Reshaping a nanobody for a HotDog domain protein

The target is a HotDog ACOT-type domain-containing protein from Clostridiales bacterium 38-18, possibly just one domain of it: MLKTSRLIKSEDLNHHGTLFAGRMAEWFVEASFGAAAVAVKNPDQIVCLKVHGLEFRRPAKKGDLIELTAQIANHGRTSITVHCDAKSAISHEPYVSGFITFVNVDEMGNKQPHNLEISYETEELKRLNLEAKALK

The starting binder is a nanobody, numbered sequentially along its chain: QVQLQESGGGLVQPGGSLRLSCAASGSISSLNVMGWYRQTPGNQRELVATITSGGIIIYADSLKGRFTISRENAENTVYLQMNSLKPEDTAIYYCKYLKFTSDFRFKSYWGQGTQVTVSS

Folding the sequences together gives this model.
Amino acid sequence: MLKTSRLIKSEDLNHHGTLFAGRMAEWFVEASFGAAAVAVKNPDQIVCLKVHGLEFRRPAKKGDLIELTAQIANHGRTSITVHCDAKSAISHEPYVSGFITFVNVDEMGNKQPHNLEISYETEELKRLNLEAKALK
Amino acid sequence: QVQLQESGGGLVQPGGSLRLSCAASGSISSLNVMGWYRQTPGNQRELVATITSGGIIIYADSLKGRFTISRENAENTVYLQMNSLKPEDTAIYYCKYLKFTSDFRFKSYWGQGTQVTVSS
């Protein structure tokens, strides 16, 4: 599990005074990438294969403190699927959630086994694992 | 088109300290990873430490505790504080900038390297 925090500033806002969707997407991708890169202990081995969509539930505003939580939810021989969700650090109200699949690669960009040993034993991880396996 | 300017290498006695700096310029992305890799003759470059623009840090397992990576986002600059240096830390240290692209890939840029030599 990887957690990151972001304070919403004026520079992050769109013309409606809410967090720019592109900025949230960047933070979402960064947190998800970080969870995969930490697991394989090398950011060079991780490339994004697919963003399975972002479910935006509510807008974020200037001064909001957002906590992004990223967890590995599934893996194949070369693939790593990460669930990330962004919530208020104060109220815990949800802003966005989604899944991203990464692939472990060699220096030439070819897929290679990551050899991770991950178990999905908590009730939350079991649920996320089932959801991740249903992605296609 | 990212340019990297490294500094801070040199000769140091065993047990000493050095601080490496790397400033990135050009087509900077808000999502990026900066870090340090090192290479000895006849070997592949190995990870030392990386830090994302959001502050996510990865250290090589063998170097944890002696080396500290940090960054200043306003200047797009990454630092490596190296303490308790040993002769086996002698290497060329390369700065790396990993830029996020819109096609869901990262593009890598490397510095020219700075020599760190630990000997009496």
């Amino acid at each position: 599990m990887l957690k990151t925090s972001r304070l919403i500033k004026s520079e992050d806002l769109n013309h409606h005074g809410t967090l720019f969707a592109g900025r949230m997407a960047e933070w979402f991708v960064e947190a998800s990438f970080g969870a995969a890169a930490v697991a394989v202990k090398n950011p060079d081995q991780i490339v994004c294969l697919k963003v399975h969509g972002l479910e935006f539930r509510r807008p974020a505003k200037k001064g909001d403190l957002i906590e992004l939580t990223a967890q590995i939810a599934n893996h194949g021989r070369t693939s790593i699927t990460v669930h990330c969700d962004a919530k208020s650090a104060i109220s815990h109200e949800p802003y966005v959630s989604g899944f991203i699949t990464f692939v472990n690669v060699d220096e030439m960009g070819n897929k290679q086994p990551h050899n991770l040993e991950i178990s999905y034993e908590t009730e939350e991880l079991k649920r996320l694992n089932l959801e991740a396996k249903a992605l296609k | 088109q990212v340019q990297l300017q490294e500094s801070g290498g040199g000769l140091v006695q065993p047990g000493g300290s050095l601080r490496l700096s790397c400033a990135a310029s050009g087509s900077i992305s808000s999502l990026n990873v900066m870090g340090w890799y090192r290479q000895t003759p006849g070997n592949q470059r190995e990870l030392v430490a990386t830090i994302t623009s959001g502050g996510i840090i990865i250290y090589a397992d063998s170097l944890k505790g002696r080396f500290t990576i940090s960054r200043e986002n306003a200047e797009n600059t990454v630092y490596l504080q190296m303490n308790s240096l040993k002769p086996e830390d002698t290497a060329i240290y390369y700065c790396k900038y990993l830029k996020f692209t819109s096609d869901f890939r990262f593009k890598s840029y490397w510095g020219q390297g700075t020599q760190v030599t630990v000997s009496s």

The site centers on a target helix carrying Glu26, Val29, Glu30 and Phe33, with Pro43, Asp44 and the strand residues Cys48 and Val51 nearby. The nanobody meets it with its three binding loops (CDR1, CDR2 and CDR3) and part of its framework. Every structure and outcome here is computed, and none is measured.

Each mutant is made from the best design so far and compared with it. Mutated residues always belong to the nanobody, and the residues they touch belong to the target.

What happens with glycine 55 to glutamate plus phenylalanine 104 to arginine? Gly55 in CDR2 grazes Glu30, and Phe104 in CDR3 rests on Cys48 and Val51.

Prediction: The mutant binds more weakly, with no reliable pose, and is dropped. An acid beside Glu30 or a charge on a nonpolar patch could be responsible.

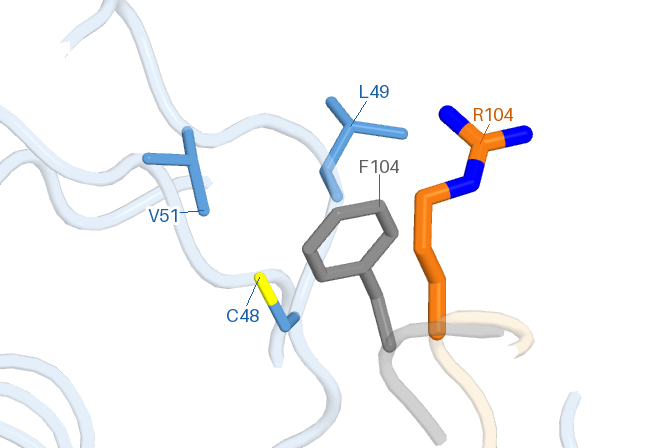
Phenylalanine 104 to arginine, overlaid on the earlier pose near Cys48, Leu49 and Val51, with the old side chain gray, the new one orange and target residues blue. In every panel, a dashed line is a polar contact in that particular model; the text counts only contacts that most of the models share.

What about isoleucine 28 to valine? This CDR1 residue has no consistent contact with the target.

Prediction: Binding is expected to stay about the same. Valine makes no lasting contact either, so the trim probably matters little. Ile28 stays.

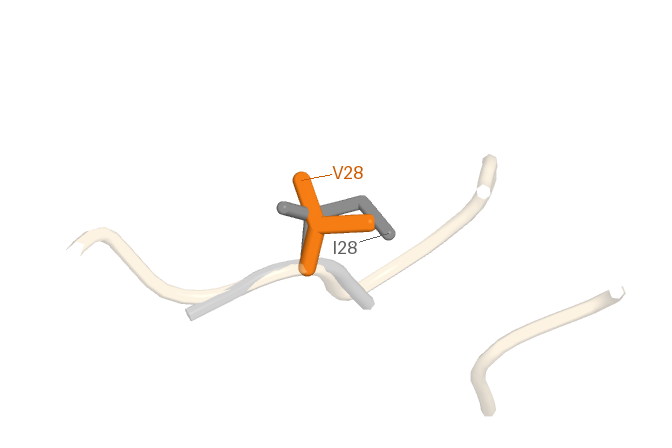
Isoleucine 28 to valine, with no target residue near enough to draw.

How does valine 33 to alanine fare together with phenylalanine 104 to glutamate? Val33 in CDR1 leans on the target's Phe33, while Phe104 covers Cys48 and Val51.

Prediction: This pair is predicted to bind more weakly and is set aside. Its placement is uncertain. Both mutations remove nonpolar surface, and their effects cannot be separated.

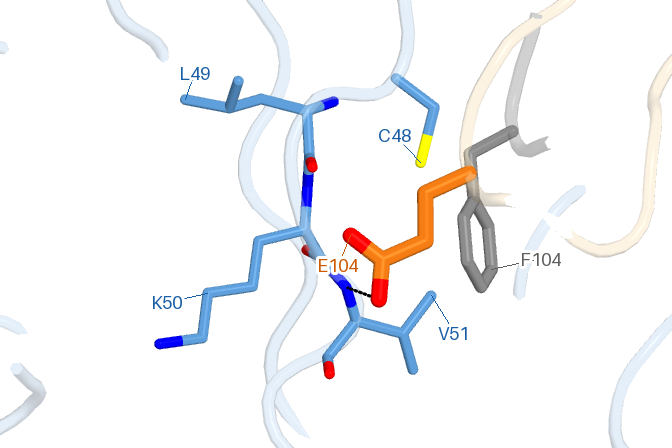
Phenylalanine 104 to glutamate beside Cys48, Leu49, Lys50 and Val51.

What does phenylalanine 100 to isoleucine do? The CDR3 ring lies against Val29.

Prediction: The mutant is predicted to bind much more tightly and becomes the best design so far. Ile100 itself makes no stable contact, but the binder's Leu98 now reaches Phe33, Phe104 reaches Ala25 and framework Leu47 reaches Pro43. Losses include the hydrogen bond from the binder's Tyr37 to Asp44. A smaller side chain may let CDR3 settle better against the helix.

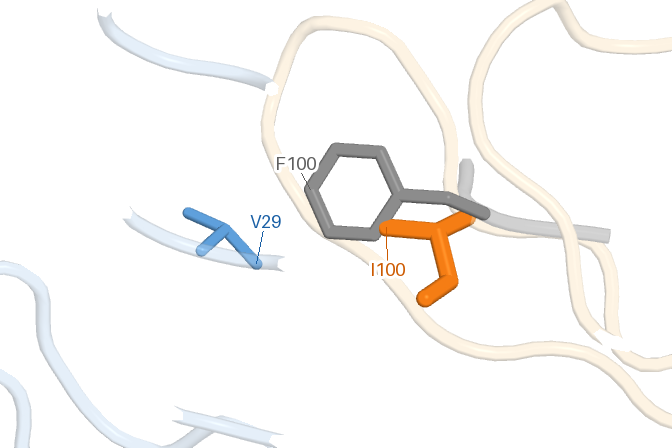
Phenylalanine 100 to isoleucine near Val29.

With Ile100 in place, what about glycine 54 to glutamine plus phenylalanine 104 to valine? The backbone of Gly54 in CDR2 hydrogen bonds to Glu30, and Phe104 touches Ala25, Val29 and Val51.

Prediction: Much weaker binding is predicted, without a dependable pose, so neither is kept. Glutamine may crowd the backbone's approach to Glu30, though valine could also contribute.

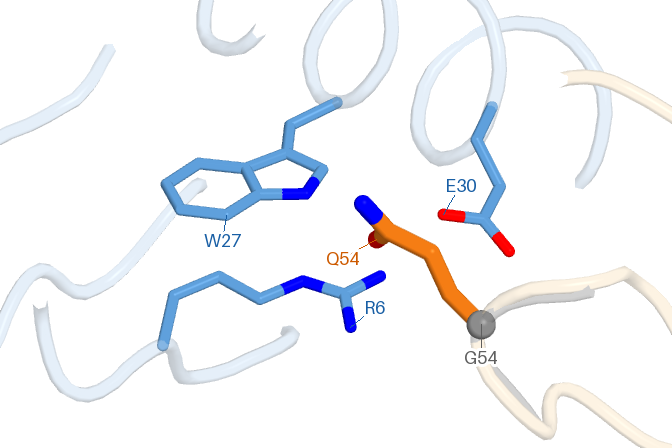
Glycine 54 to glutamine, overlaid on the earlier pose near Arg6, Trp27 and Glu30.

What follows from threonine 52 to histidine? Thr52 in CDR2 sits against Glu30 and hydrogen bonds to it.

Prediction: The mutant is predicted to bind far more weakly and is discarded. No clear pose emerges. Histidine can hydrogen bond too, but its ring is probably too large here.

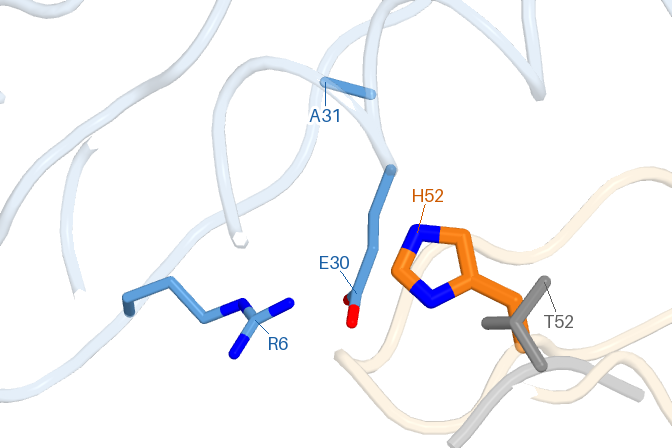
Threonine 52 to histidine beside Arg6, Glu30 and Ala31.

How about valine 33 to phenylalanine? The valine lies against the target's own Phe33.

Prediction: Computed binding is much weaker, the pose is unreliable, and valine stays. Aromatic rings often pair well, but this spot may lack room for another.

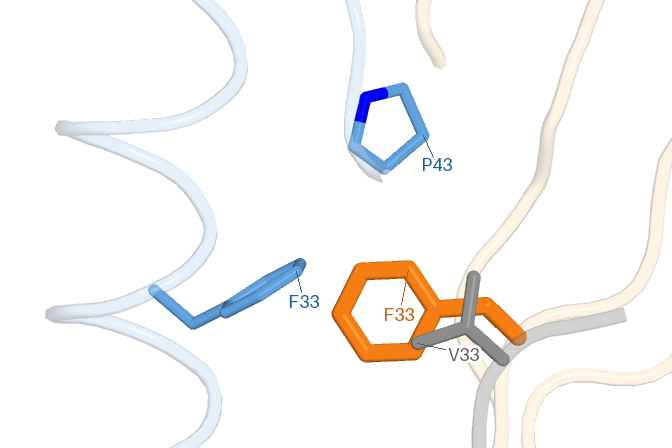
Valine 33 to phenylalanine near the target's Phe33 and Pro43.

What does glycine 54 to proline change? Gly54 holds Glu30 through its backbone.

Prediction: This mutant is also predicted to bind much more weakly, with no settled pose, and is dropped. Proline lacks a backbone NH to donate and restricts the turn. Together with the glutamine mutant, this suggests the loop needs glycine's size or flexibility.

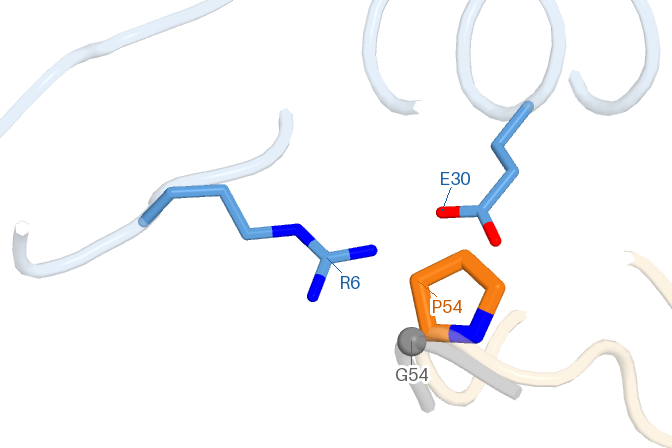
Glycine 54 to proline beside Arg6 and Glu30.

What is the effect of phenylalanine 106 to valine? This CDR3 ring nestles among Phe33, Ile46, Val47 and Cys48.

Prediction: Binding is expected to be far weaker, so Phe106 remains. The mutant cannot be placed reliably, but valine probably fills too little of this nonpolar patch.

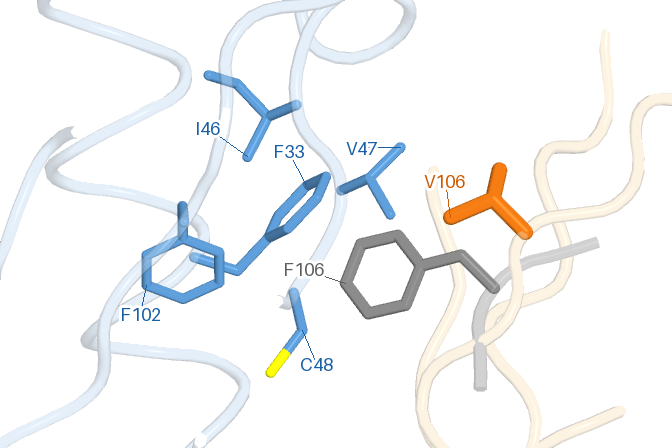
Phenylalanine 106 to valine among the target's Phe33, Ile46, Val47, Cys48 and Phe102.

What about leucine 31 to glutamate with serine 108 to asparagine? Leu31 in CDR1 touches Glu26, Val29 and Glu30, while Ser108 in CDR3 only brushes Asp44.

Prediction: The pair is predicted to bind much more weakly, lacks a trustworthy pose and is not kept. Repulsion from Glu26 and Glu30 is a plausible cause, though the asparagine is not tested alone.

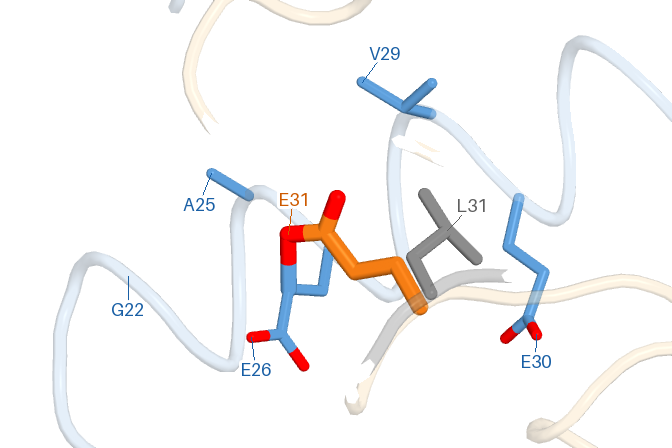
Leucine 31 to glutamate near Gly22, Ala25, Glu26, Val29 and Glu30.

How do glycine 55 to leucine and leucine 98 to glutamine fare? Gly55 skims Glu30, and Leu98 in CDR3 presses against Phe33.

Prediction: Modelled binding is far weaker, with no convincing pose, and both are dropped. Leucine may strain the CDR2 turn, or the polar glutamine may suit Phe33 poorly.

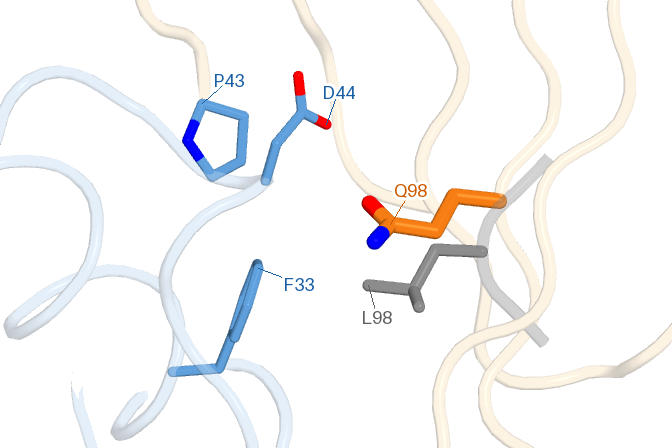
Leucine 98 to glutamine near Phe33, Pro43 and Asp44.

What happens with serine 53 to tyrosine? In the best design so far, this CDR2 serine makes only glancing contact with Glu30.

Prediction: The mutant is predicted to bind much more weakly, so serine stays. Tyrosine also just grazes Glu30. The Tyr37 bond to Asp44 returns, but the contacts of Leu47 with Pro43, Leu98 with Phe33 and Phe104 with Ala25 vanish. The ring may shift the nanobody out of the seating it gained with Ile100.

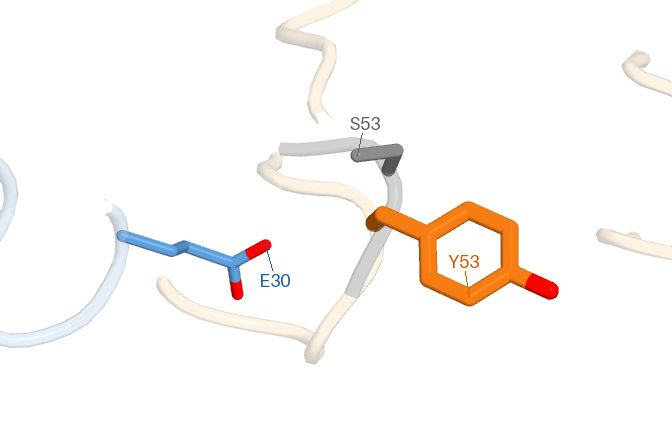
Serine 53 to tyrosine beside Glu30.

What does leucine 31 to serine do? The leucine spans Glu26, Val29 and Glu30.

Prediction: This one is predicted to bind more tightly and is carried forward. Ser31 still touches both glutamates. In the binder, Ser30 now rests on Arg23, the Asn32 backbone bonds to Glu30 and Tyr37 regains its bond to Asp44, although Thr52 loses its bond to Glu30. A small, uncharged polar residue probably lets CDR1 sit closer to this acidic face.

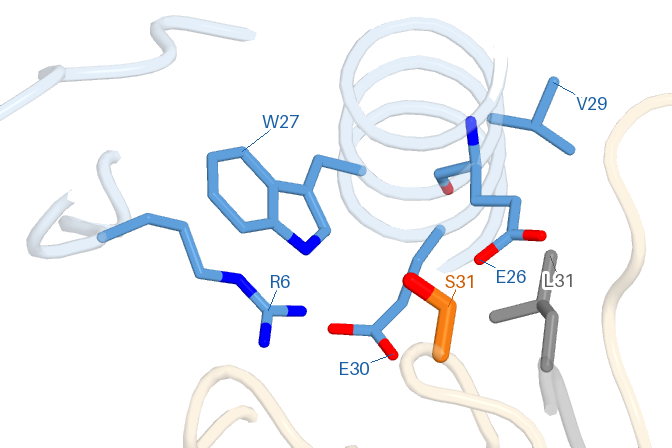
Leucine 31 to serine near Arg6, Glu26, Trp27, Val29 and Glu30.

And serine 31 to phenylalanine? The new serine lies against Glu26 and Glu30.

Prediction: Far weaker binding is predicted, with no firm pose, and Ser31 is retained. A bulky nonpolar ring likely fits the two acids even less well than leucine.

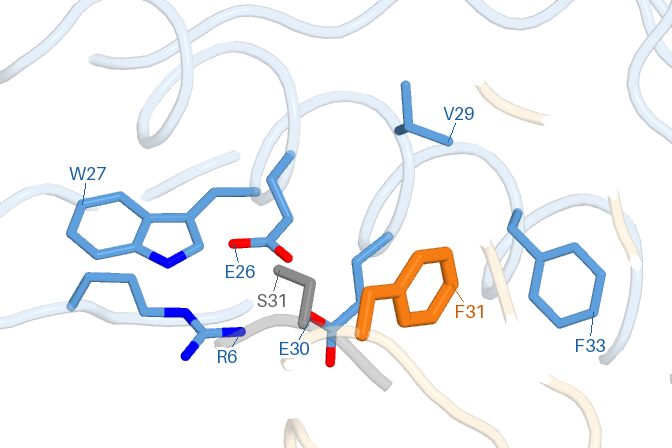
Serine 31 to phenylalanine near Arg6, Glu26, Trp27, Val29, Glu30 and Phe33.

What about isoleucine 57 to lysine with phenylalanine 104 to threonine? Ile57 in CDR2 makes no regular contact, and Phe104 now touches Val29 and Val51.

Prediction: The pair is predicted to bind more tightly, and both mutations join the best design so far. Lys57 makes no steady contact either, Thr104 rests on Cys48, and the binder's Leu47 reaches Asn42. These contacts do not clearly explain the gain, and neither mutation can be credited alone. Position 104 evidently can do without a ring.

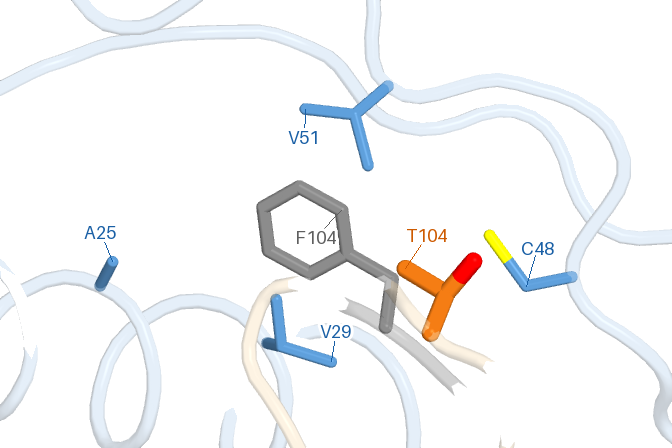
Phenylalanine 104 to threonine near Ala25, Val29, Cys48 and Val51.

What comes of leucine 98 to asparagine plus phenylalanine 106 to tryptophan? Both original residues lean on Phe33, and Phe106 also touches Val29.

Prediction: The mutant is predicted to bind much more weakly and is set aside. Neither new residue holds a contact. The binder's Ile100 reaches Phe33, and Ser31 and Thr52 bond to Glu30, but Ser31's packing and Asn32's backbone bond are lost. Disrupted packing around Phe33 is the likely cause, from either mutation or both.

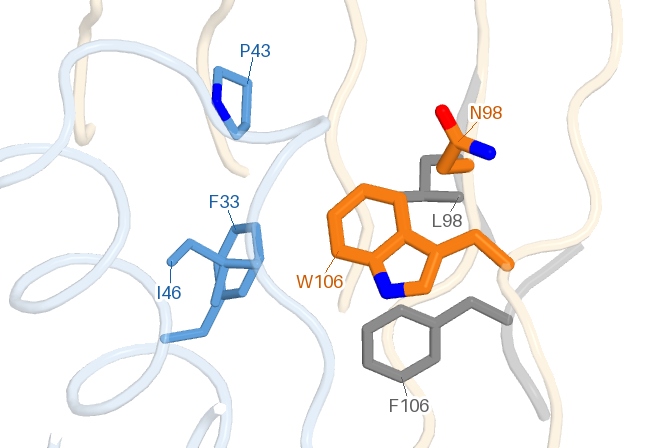
Phenylalanine 106 to tryptophan and leucine 98 to asparagine near Phe33, Pro43 and Ile46, with the old binder overlaid on the new pose.

How does serine 30 to glutamate fare with phenylalanine 106 to tyrosine? Ser30 in CDR1 hydrogen bonds to Arg23 and Glu26, and Phe106 covers Val29 and Phe33.

Prediction: Binding is expected to be much weaker, the pose is uncertain, and neither is kept. Glutamate may repel Glu26, or tyrosine's hydroxyl may sit badly among nonpolar residues.

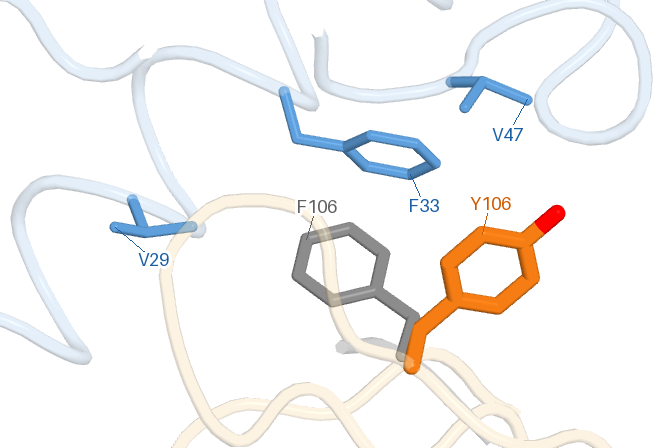
Phenylalanine 106 to tyrosine, overlaid on the earlier pose near Val29, Phe33 and Val47.

The best design overall carries Ser31, Lys57, Ile100 and Thr104. It has a confidently modelled interface and is predicted to bind much more tightly than the starting nanobody: QVQLQESGGGLVQPGGSLRLSCAASGSISSSNVMGWYRQTPGNQRELVATITSGGIKIYADSLKGRFTISRENAENTVYLQMNSLKPEDTAIYYCKYLKITSDTRFKSYWGQGTQVTVSS

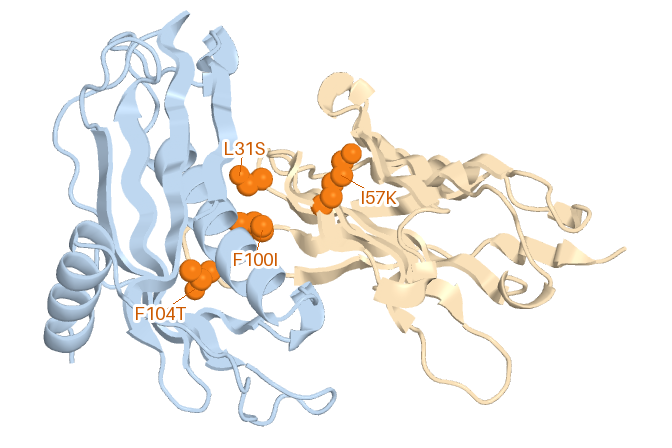
The final complex, with the target pale blue, the binder pale orange and the side chains that differ from the start as orange spheres.

So what does this target want? Around its Glu26 and Glu30, the predictions favor small, uncharged binder residues: serines at 30, 31 and 53, threonine at 52, and glycine at 54 with its backbone free to hydrogen bond. Over the target's Val29 and Phe33, they favor closely fitted nonpolar side chains: Val33, Leu98, Phe106 and isoleucine rather than phenylalanine at 100. Threonine at 104, tested only alongside Lys57, is accepted against Cys48.

Other binder contacts persist but are never mutated. Tyr37 hydrogen bonds to the target's Asp44 and Lys96 forms a salt bridge with it, while Ile56 covers Leu2 and Thr4, and Ile58 covers Ala37, Val38 and Pro43.

The predictions argue against rings at binder positions 31, 33, 52 and 53, proline at 54 and shrinking Phe106. Less firmly, because the evidence comes from paired mutations, they also discourage acids near the target's glutamates, polar residues at 98, charges at 104 and larger rings at 106.